# A nanobody against a toxin-antitoxin translational repressor

The starting design is a 117-residue nanobody that sits with CDR2 against the strands of its target, the cytotoxic translational repressor of a toxin-antitoxin stability system, and CDR3 beside a helix. All structures and changes in binding described here are computed, not measured.

Target sequence: MNKINWTSKATKQARKLDRPVRVAIVDAVEQLAEMPDCQNVKALTNHLYGYRLRVGNYRVLFDWDGSIKIVEIQEVRKRDERTY

Starting nanobody: EVQLVESGGGLVQPGGSLRLSCVGSGRFFDNSILGWYRQAPGQEPEFLARITSYGVKRYADSVKGRFTISRDLAKSTVYLQMDYLKPEDTAVYYCNARDSDTDEEAWGQGTQVTVSS

Here is the predicted structure of the unmutated complex.
């Protein structure tokens, strides 16, 4: 199973969210320990980060390295028209 | 302010190897996404490799299996090991650091790599 590490940036973004949204995102992120066998995940191309996890109207941007078994949570953003 | 200095470029024969180094100043280096890019004359800049603050690595398909990114945080240095070099790898190679908190970005001046017989 992968270790899940939160960047300072992602942590600050999550702390700004209403508690129900933040709890839902944290719960969904915990399932990323099962990468690559995860639902709601999409690999990104030509992007600073490798993957996004969809949680309702929010997107969790993250990187994953199966060789060291780390998921690194990079950003938590509300969906916009550019979509991930 | 972060400054980056690349070194290790030069002339190498096809099939050869080269190791690039990039030395950074400042403490934010260990809180940065570090990367290597290259640009050949008349081409758009090309992403090659990235290593994140927790050590997650990503490579462009064009160099996967031939190039390896690594870092030494105690020396504020990021490396690019380049093996099995081809003439099409000829370019100016740049290192990049992006602060994970502020998105502040720094670029090196570049180092020339030439692969020719």
């Amino acid at each position: 199973m992968n270790k899940i590490n939160w960047t300072s940036k992602a942590t600050k973004q999550a702390r700004k969210l209403d508690r129900p949204v933040r709890v839902a995102i944290v719960d969904a992120v915990e399932q990323l320990a099962e990468m690559p066998d995860c639902q709601n995940v999409k690999a990104l191309t030509n992007h600073l980060y490798g993957y996004r996890l969809r949680v309702g109207n929010y997107r969790v941007l993250f990187d994953w390295d199966g060789s060291i078994k780390i998921v690194e949570i990079q950003e938590v953003r509300k969906r916009d028209e550019r979509t991930y | 302010e972060v400054q980056l200095v690349e070194s290790g470029g030069g002339l190498v024969q096809p099939g050869g190897s080269l190791r690039l180094s990039c030395v950074g100043s400042g403490r934010f280096f260990d809180n940065s996404i570090l990367g290597w890019y290259r640009q050949a004359p008349g081409q758009e800049p090309e992403f090659l490799a990235r290593i994140t603050s927790y050590g997650v690595k990503r490579y462009a398909d064009s160099v996967k299996g031939r190039f390896t990114i690594s870092r030494d945080l105690a020396k504020s240095t990021v490396y690019l090991q380049m093996d099995y070099l081809k003439p099409e790898d000829t370019a100016v190679y740049y290192c990049n650091a992006r602060d994970s908190d502020t998105d502040e970005e720094a670029w090196g001046q570049g180092t020339q790599v030439t692969v020719s017989s």

Numbering is sequential along each chain and follows no antibody scheme. The binder's Thr52, Ser53 and Tyr54 gather around the target's Glu72, while its Ile33, Arg50, Arg58 and Arg98 meet the target loop around Leu48. The binder's Asp101 and Asp103 engage the target's Lys9. Each variant is built on and compared with the working design, the best so far.

## T52N, G55Y and S100E

Predicted affinity falls sharply. The binder's Thr52 originally hydrogen-bonds to the target's Glu72 and rests against Asp63, while binder Gly55 and Ser100 only graze the target. Tyrosine may crowd a turn suited to glycine, but the variant cannot be placed reliably, so the cause is open.

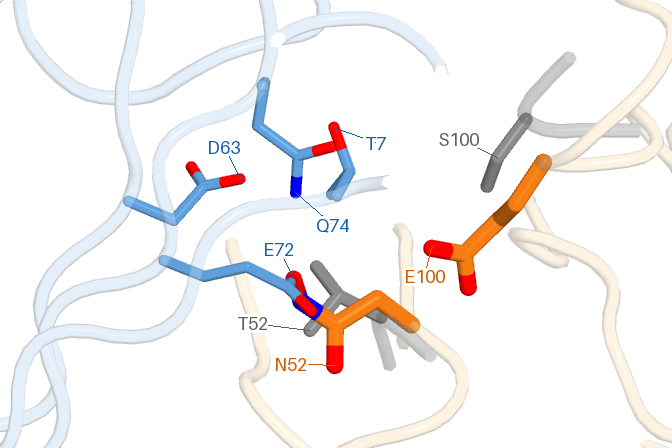
T52N and S100E near target Thr7, Asp63, Glu72 and Gln74, with old side chains gray, new ones orange and target residues blue. In every panel, a dashed line is a polar contact in that particular model; some don't hold up in repeat predictions, and the text doesn't count them.

## R50K and S100T

This variant is predicted to bind more weakly. The binder's Arg50 lies against the target's Leu48 and hydrogen-bonds to its backbone. Lysine keeps the charge but may not reproduce that geometry. The modelled complex is too uncertain to check this, or the effect of threonine at the binder's position 100.

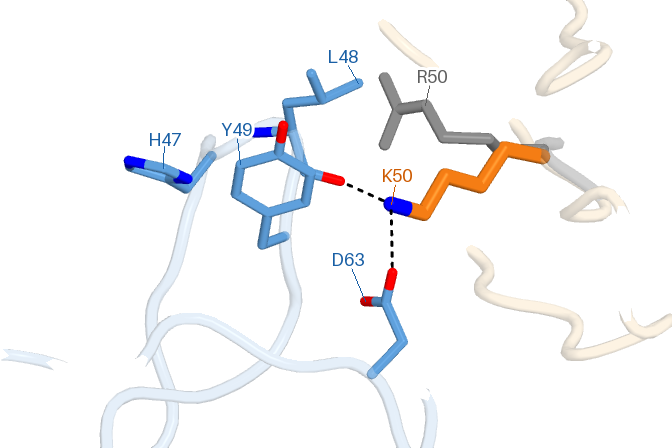
R50K near target His47, Leu48, Tyr49 and Asp63.

## S53N, R58G and D101E

The calculation disfavors these substitutions. Glycine removes the binder side chain that hydrogen-bonds to the backbone of the target's His47 and Tyr49. The other changes lengthen the binder residues that bond to target Glu72 and Lys9. No dependable pose emerges to show which matters.

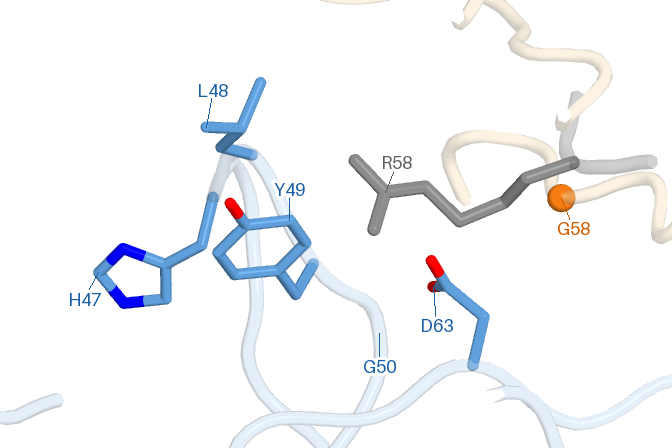
R58G near target His47, Leu48, Tyr49, Gly50 and Asp63.

## G55T and R58S

Predicted affinity drops steeply. Serine is probably too short to reach the target backbone as the binder's Arg58 does, and branched threonine may strain the CDR2 turn. Both explanations are inferences, since the variant's placement is uncertain.

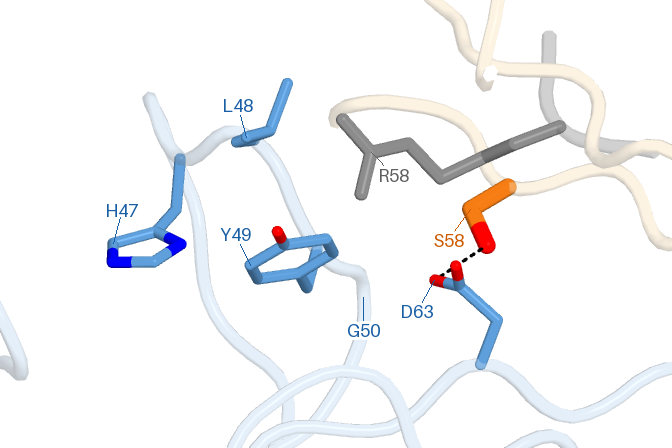
R58S near target His47, Leu48, Tyr49, Gly50 and Asp63.

## R50T, S53F and Y54T

This combination is strongly disfavored by the calculation. On the binder, Phe53 lacks the hydroxyl that bonds to the target's Glu72, Thr54 lacks the ring that covers target Asn5 and Thr7, and Thr50 offers less reach toward target Leu48. The new contacts cannot be established.

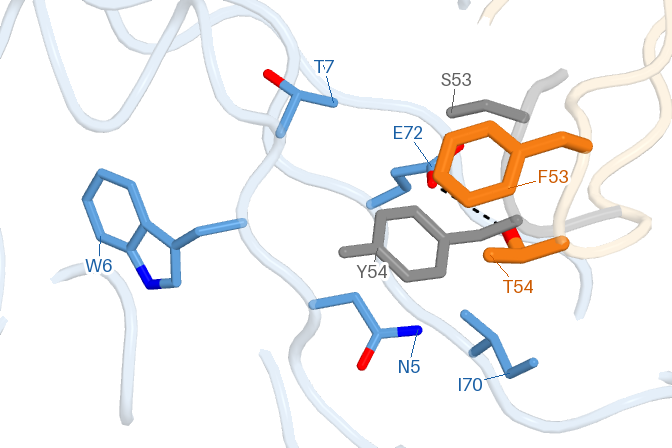
Y54T and S53F near target Asn5, Trp6, Thr7, Ile70 and Glu72.

## Y54G and R98K

Predicted affinity falls. Glycine strips away the binder side chain lying along the target's Asn5, Thr7 and Glu72, and lysine alters the binder's contact with target Leu48. Lost surface contact is a plausible cause, although no trustworthy pose confirms it.

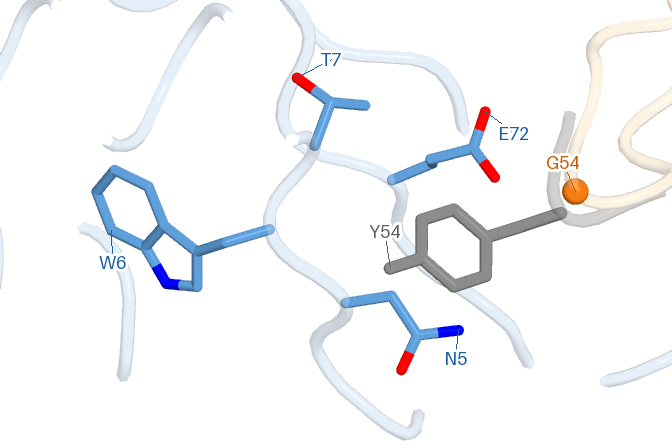
Y54G near target Asn5, Trp6, Thr7 and Glu72.

## R58L and S100T

The variant is predicted to bind more weakly. Unlike the binder's Arg58, leucine has no side-chain donors for the target's loop backbone. That seems likelier to matter than adding a methyl group to the binder's peripheral Ser100, but the complex is again poorly defined.

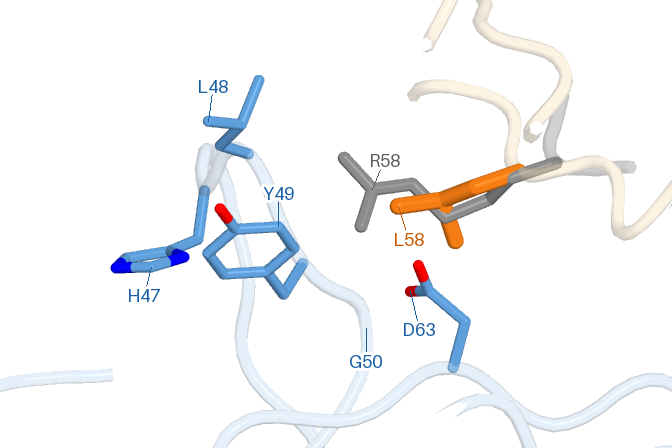
R58L near target His47, Leu48, Tyr49, Gly50 and Asp63.

## S53K and Y54I

Predicted affinity is essentially unchanged, and the starting design remains the working design. The binder's Lys53 finds no lasting partner, while its Ile54 still touches the target's Asn5 and Glu72 without tyrosine's hydrogen bonds. The binder's Ile33 also leaves target Leu48. The contacts do not explain why these losses are tolerated.

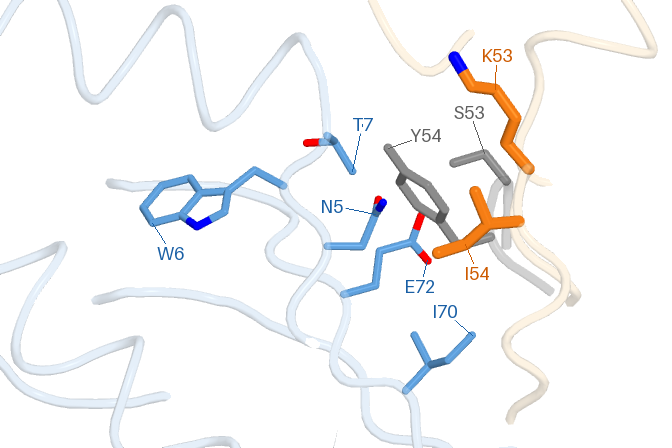
Y54I and S53K near target Asn5, Trp6, Thr7, Ile70 and Glu72.

## R50N, R98V and S100T

Predicted affinity rises, and this variant becomes the working design. The binder's Asn50 keeps the hydrogen bond to the backbone of target Leu48, Val98 keeps the contact with that leucine, and Thr100 only brushes the target. The binder's Arg58 gains a bond to the Leu48 backbone and a salt bridge with target Asp63.

Replacing two long, charged side chains with compact, neutral ones may suit the surroundings of a hydrophobic leucine, though no substitution is isolated.

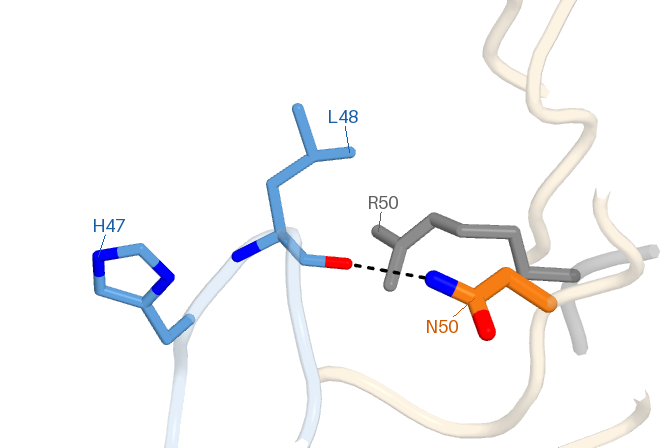
R50N near target His47 and Leu48.

## S53G and R58L

The calculation strongly disfavors this pair. The binder gives up the Ser53 hydroxyl that bonds to target Glu72, along with Arg58's bonds to the target loop and its salt bridge with Asp63. No reliable pose results. Since an earlier variant tolerates losing the serine's bond, the arginine is the likelier cause.

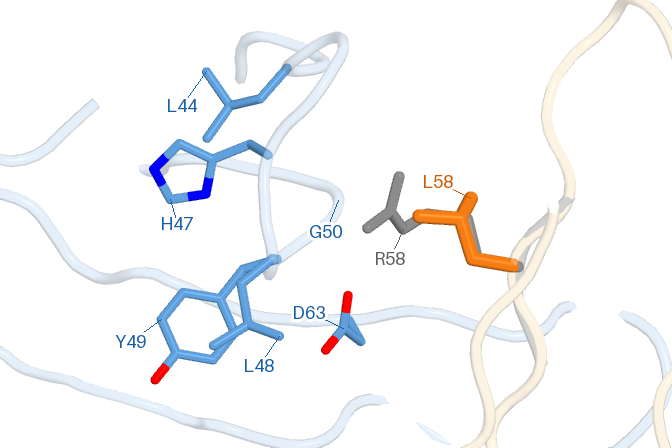
R58L, with the variant laid onto the earlier design's pose, near target Leu44, His47, Leu48, Tyr49, Gly50 and Asp63.

## V56I and D99S

This variant is predicted to bind much more tightly and becomes the working design. The binder's Ile56 meets the same target residues as valine, Asp63, Trp64, Asp65 and Ile70, and its extra carbon may fill that patch better. The binder's Asp99 has no stable partner, whereas Ser99 bonds through its backbone to target Lys9.

The binder's Thr100 now rests on target Thr7 and forms backbone-to-backbone hydrogen bonds with Ser8 and Lys9. Binder Asp101 bonds to target Ser8 and forms a salt bridge with Lys12. This closer CDR3 fit may outweigh the loss of CDR2 links to target Trp6, Asp63 and Asp65, but the substitutions cannot be credited separately.

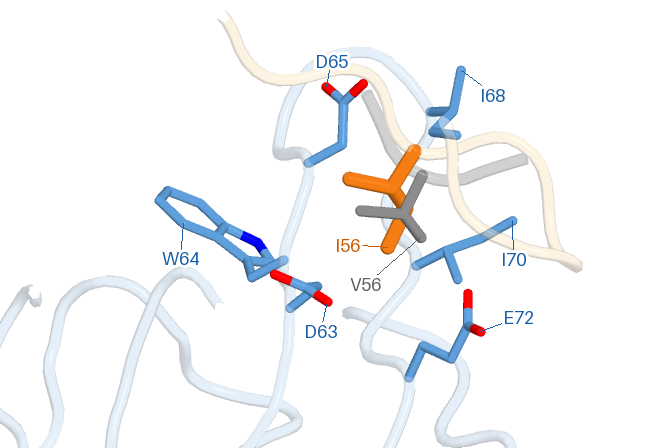
V56I near target Asp63, Trp64, Asp65, Ile68, Ile70 and Glu72.

## S53I, R58K and D101E

Predicted affinity falls a long way. The binder's Glu101 only grazes target Ser8 and loses the Lys12 salt bridge, suggesting that length matters as well as charge. Binder Lys58 pairs with target Asp63 and keeps the Leu48 backbone bond, but misses His47. Binder Ile53 bonds to target Glu72 through its backbone alone.

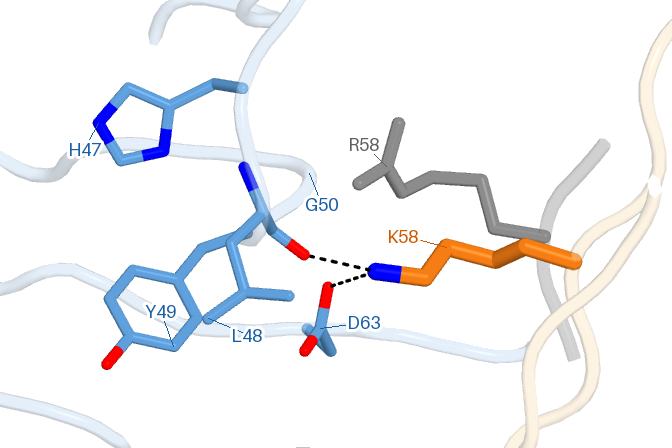
R58K near target His47, Leu48, Tyr49, Gly50 and Asp63.

## S53I, I56V and D101E

Much weaker binding is predicted. The binder's Val56 keeps the same neighbors, but its Ile53 loses the hydrogen bond to target Glu72 and its Glu101 has no persistent contact. Binder Ser99 and Thr100 also lose bonds to the target helix. A restored salt bridge from binder Asp103 to target Lys9 apparently does not compensate.

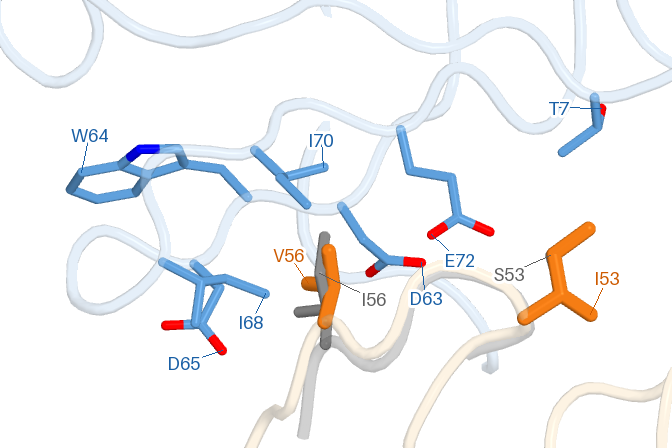
I56V and S53I near target Thr7, Asp63, Trp64, Asp65, Ile68, Ile70 and Glu72.

## G55F and D101W

These substitutions are heavily disfavored by the calculation. The binder's Trp101 leaves the target's Ser8 and Lys12 and lies against Trp6, Thr11, Arg22 and Val26, while its Phe55 finds no regular partner. Binder Ile33 and Tyr54 lose contacts too. The bulky rings seem to shift the binder, trading away its earlier fit.

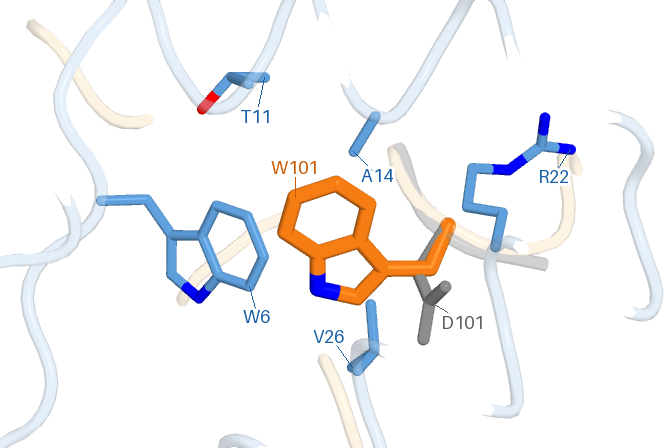
D101W, with the old binder laid onto the new pose, near target Trp6, Thr11, Ala14, Arg22 and Val26.

## Y54S and D101Y

Predicted affinity declines sharply. The binder's Ser54 replaces the ring's contact with hydrogen bonds to target Asn5 and Glu72. Binder Tyr101 touches target Ser8 but loses the hydrogen bonds and the Lys12 salt bridge, and binder Ser99 and Thr100 lose bonds to the helix. A loosened CDR3 is again a plausible cause.

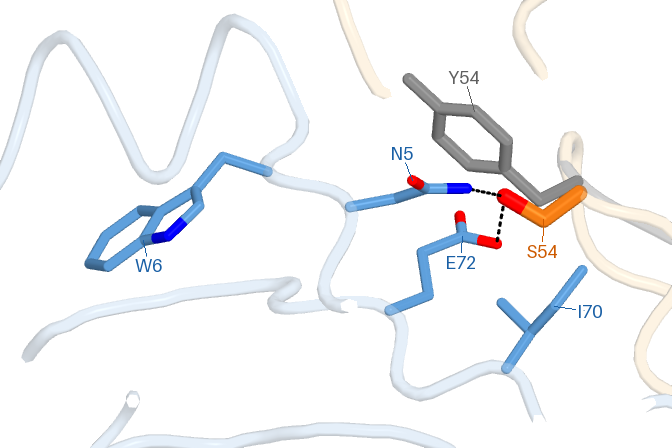
Y54S near target Asn5, Trp6, Ile70 and Glu72.

## S53Y, Y54L and S99P

The variant is predicted to bind far more weakly. The binder's Tyr53 and Leu54 touch target Glu72 without hydrogen-bonding to it. Binder Pro99 keeps the backbone bond to target Lys9, but Thr100 and Asp101 lose their bonds to target Ser8, perhaps because proline constrains the loop.

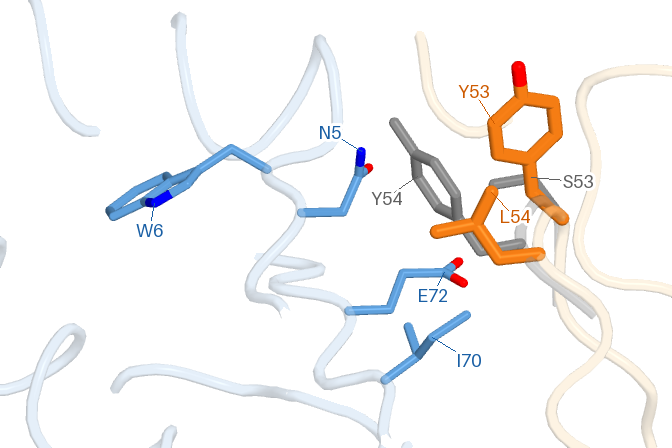
Y54L and S53Y near target Asn5, Trp6, Ile70 and Glu72.

## The final design

The best design carries R50N, V56I, R98V, D99S and S100T. It is predicted to bind much more tightly than the starting nanobody, and its interface is modelled with confidence.

Final nanobody: EVQLVESGGGLVQPGGSLRLSCVGSGRFFDNSILGWYRQAPGQEPEFLANITSYGIKRYADSVKGRFTISRDLAKSTVYLQMDYLKPEDTAVYYCNAVSTDTDEEAWGQGTQVTVSS

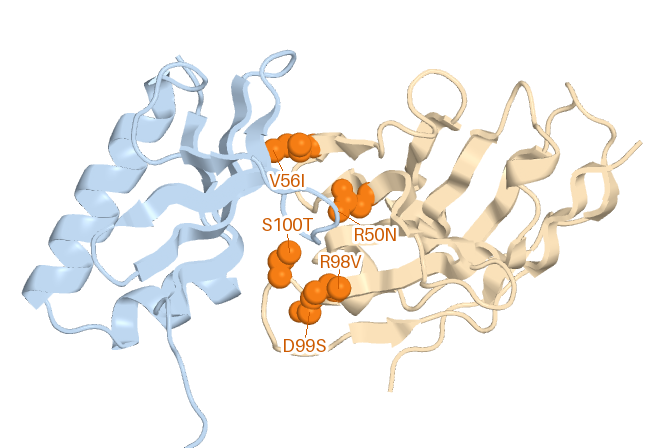
The whole final complex, with the target pale blue, the binder pale orange and side chains that differ from the start as orange spheres.

## What this target wants from a binder

The predictions favor a CDR3 whose backbone hydrogen-bonds to the start of the target helix at Ser8 and Lys9, with binder Ser99 and Thr100 leading into a short, acidic Asp101 that reaches target Lys12. Around the target's Leu48, they favor hydrophobic Ile33 and Val98 on the binder, a compact hydrogen-bonding Asn50, and a long Arg58 that donates bonds to the loop backbone.

On the target's strands, the preferred arrangement puts binder Ile56 against Trp64 and Ile70, with binder Thr52, Ser53 and the Tyr54 backbone bonding to Glu72. Binder positions 53 and 54 show some tolerance, at least in the starting design.

Every variant that replaces the binder's Gly55, Arg58 or Asp101 is disfavored, so the predictions argue against enlarging the glycine, shortening the arginine, or swapping the aspartate for glutamate or an aromatic ring. Because substitutions always come in groups, these preferences are better supported as combinations than as rules for single residues.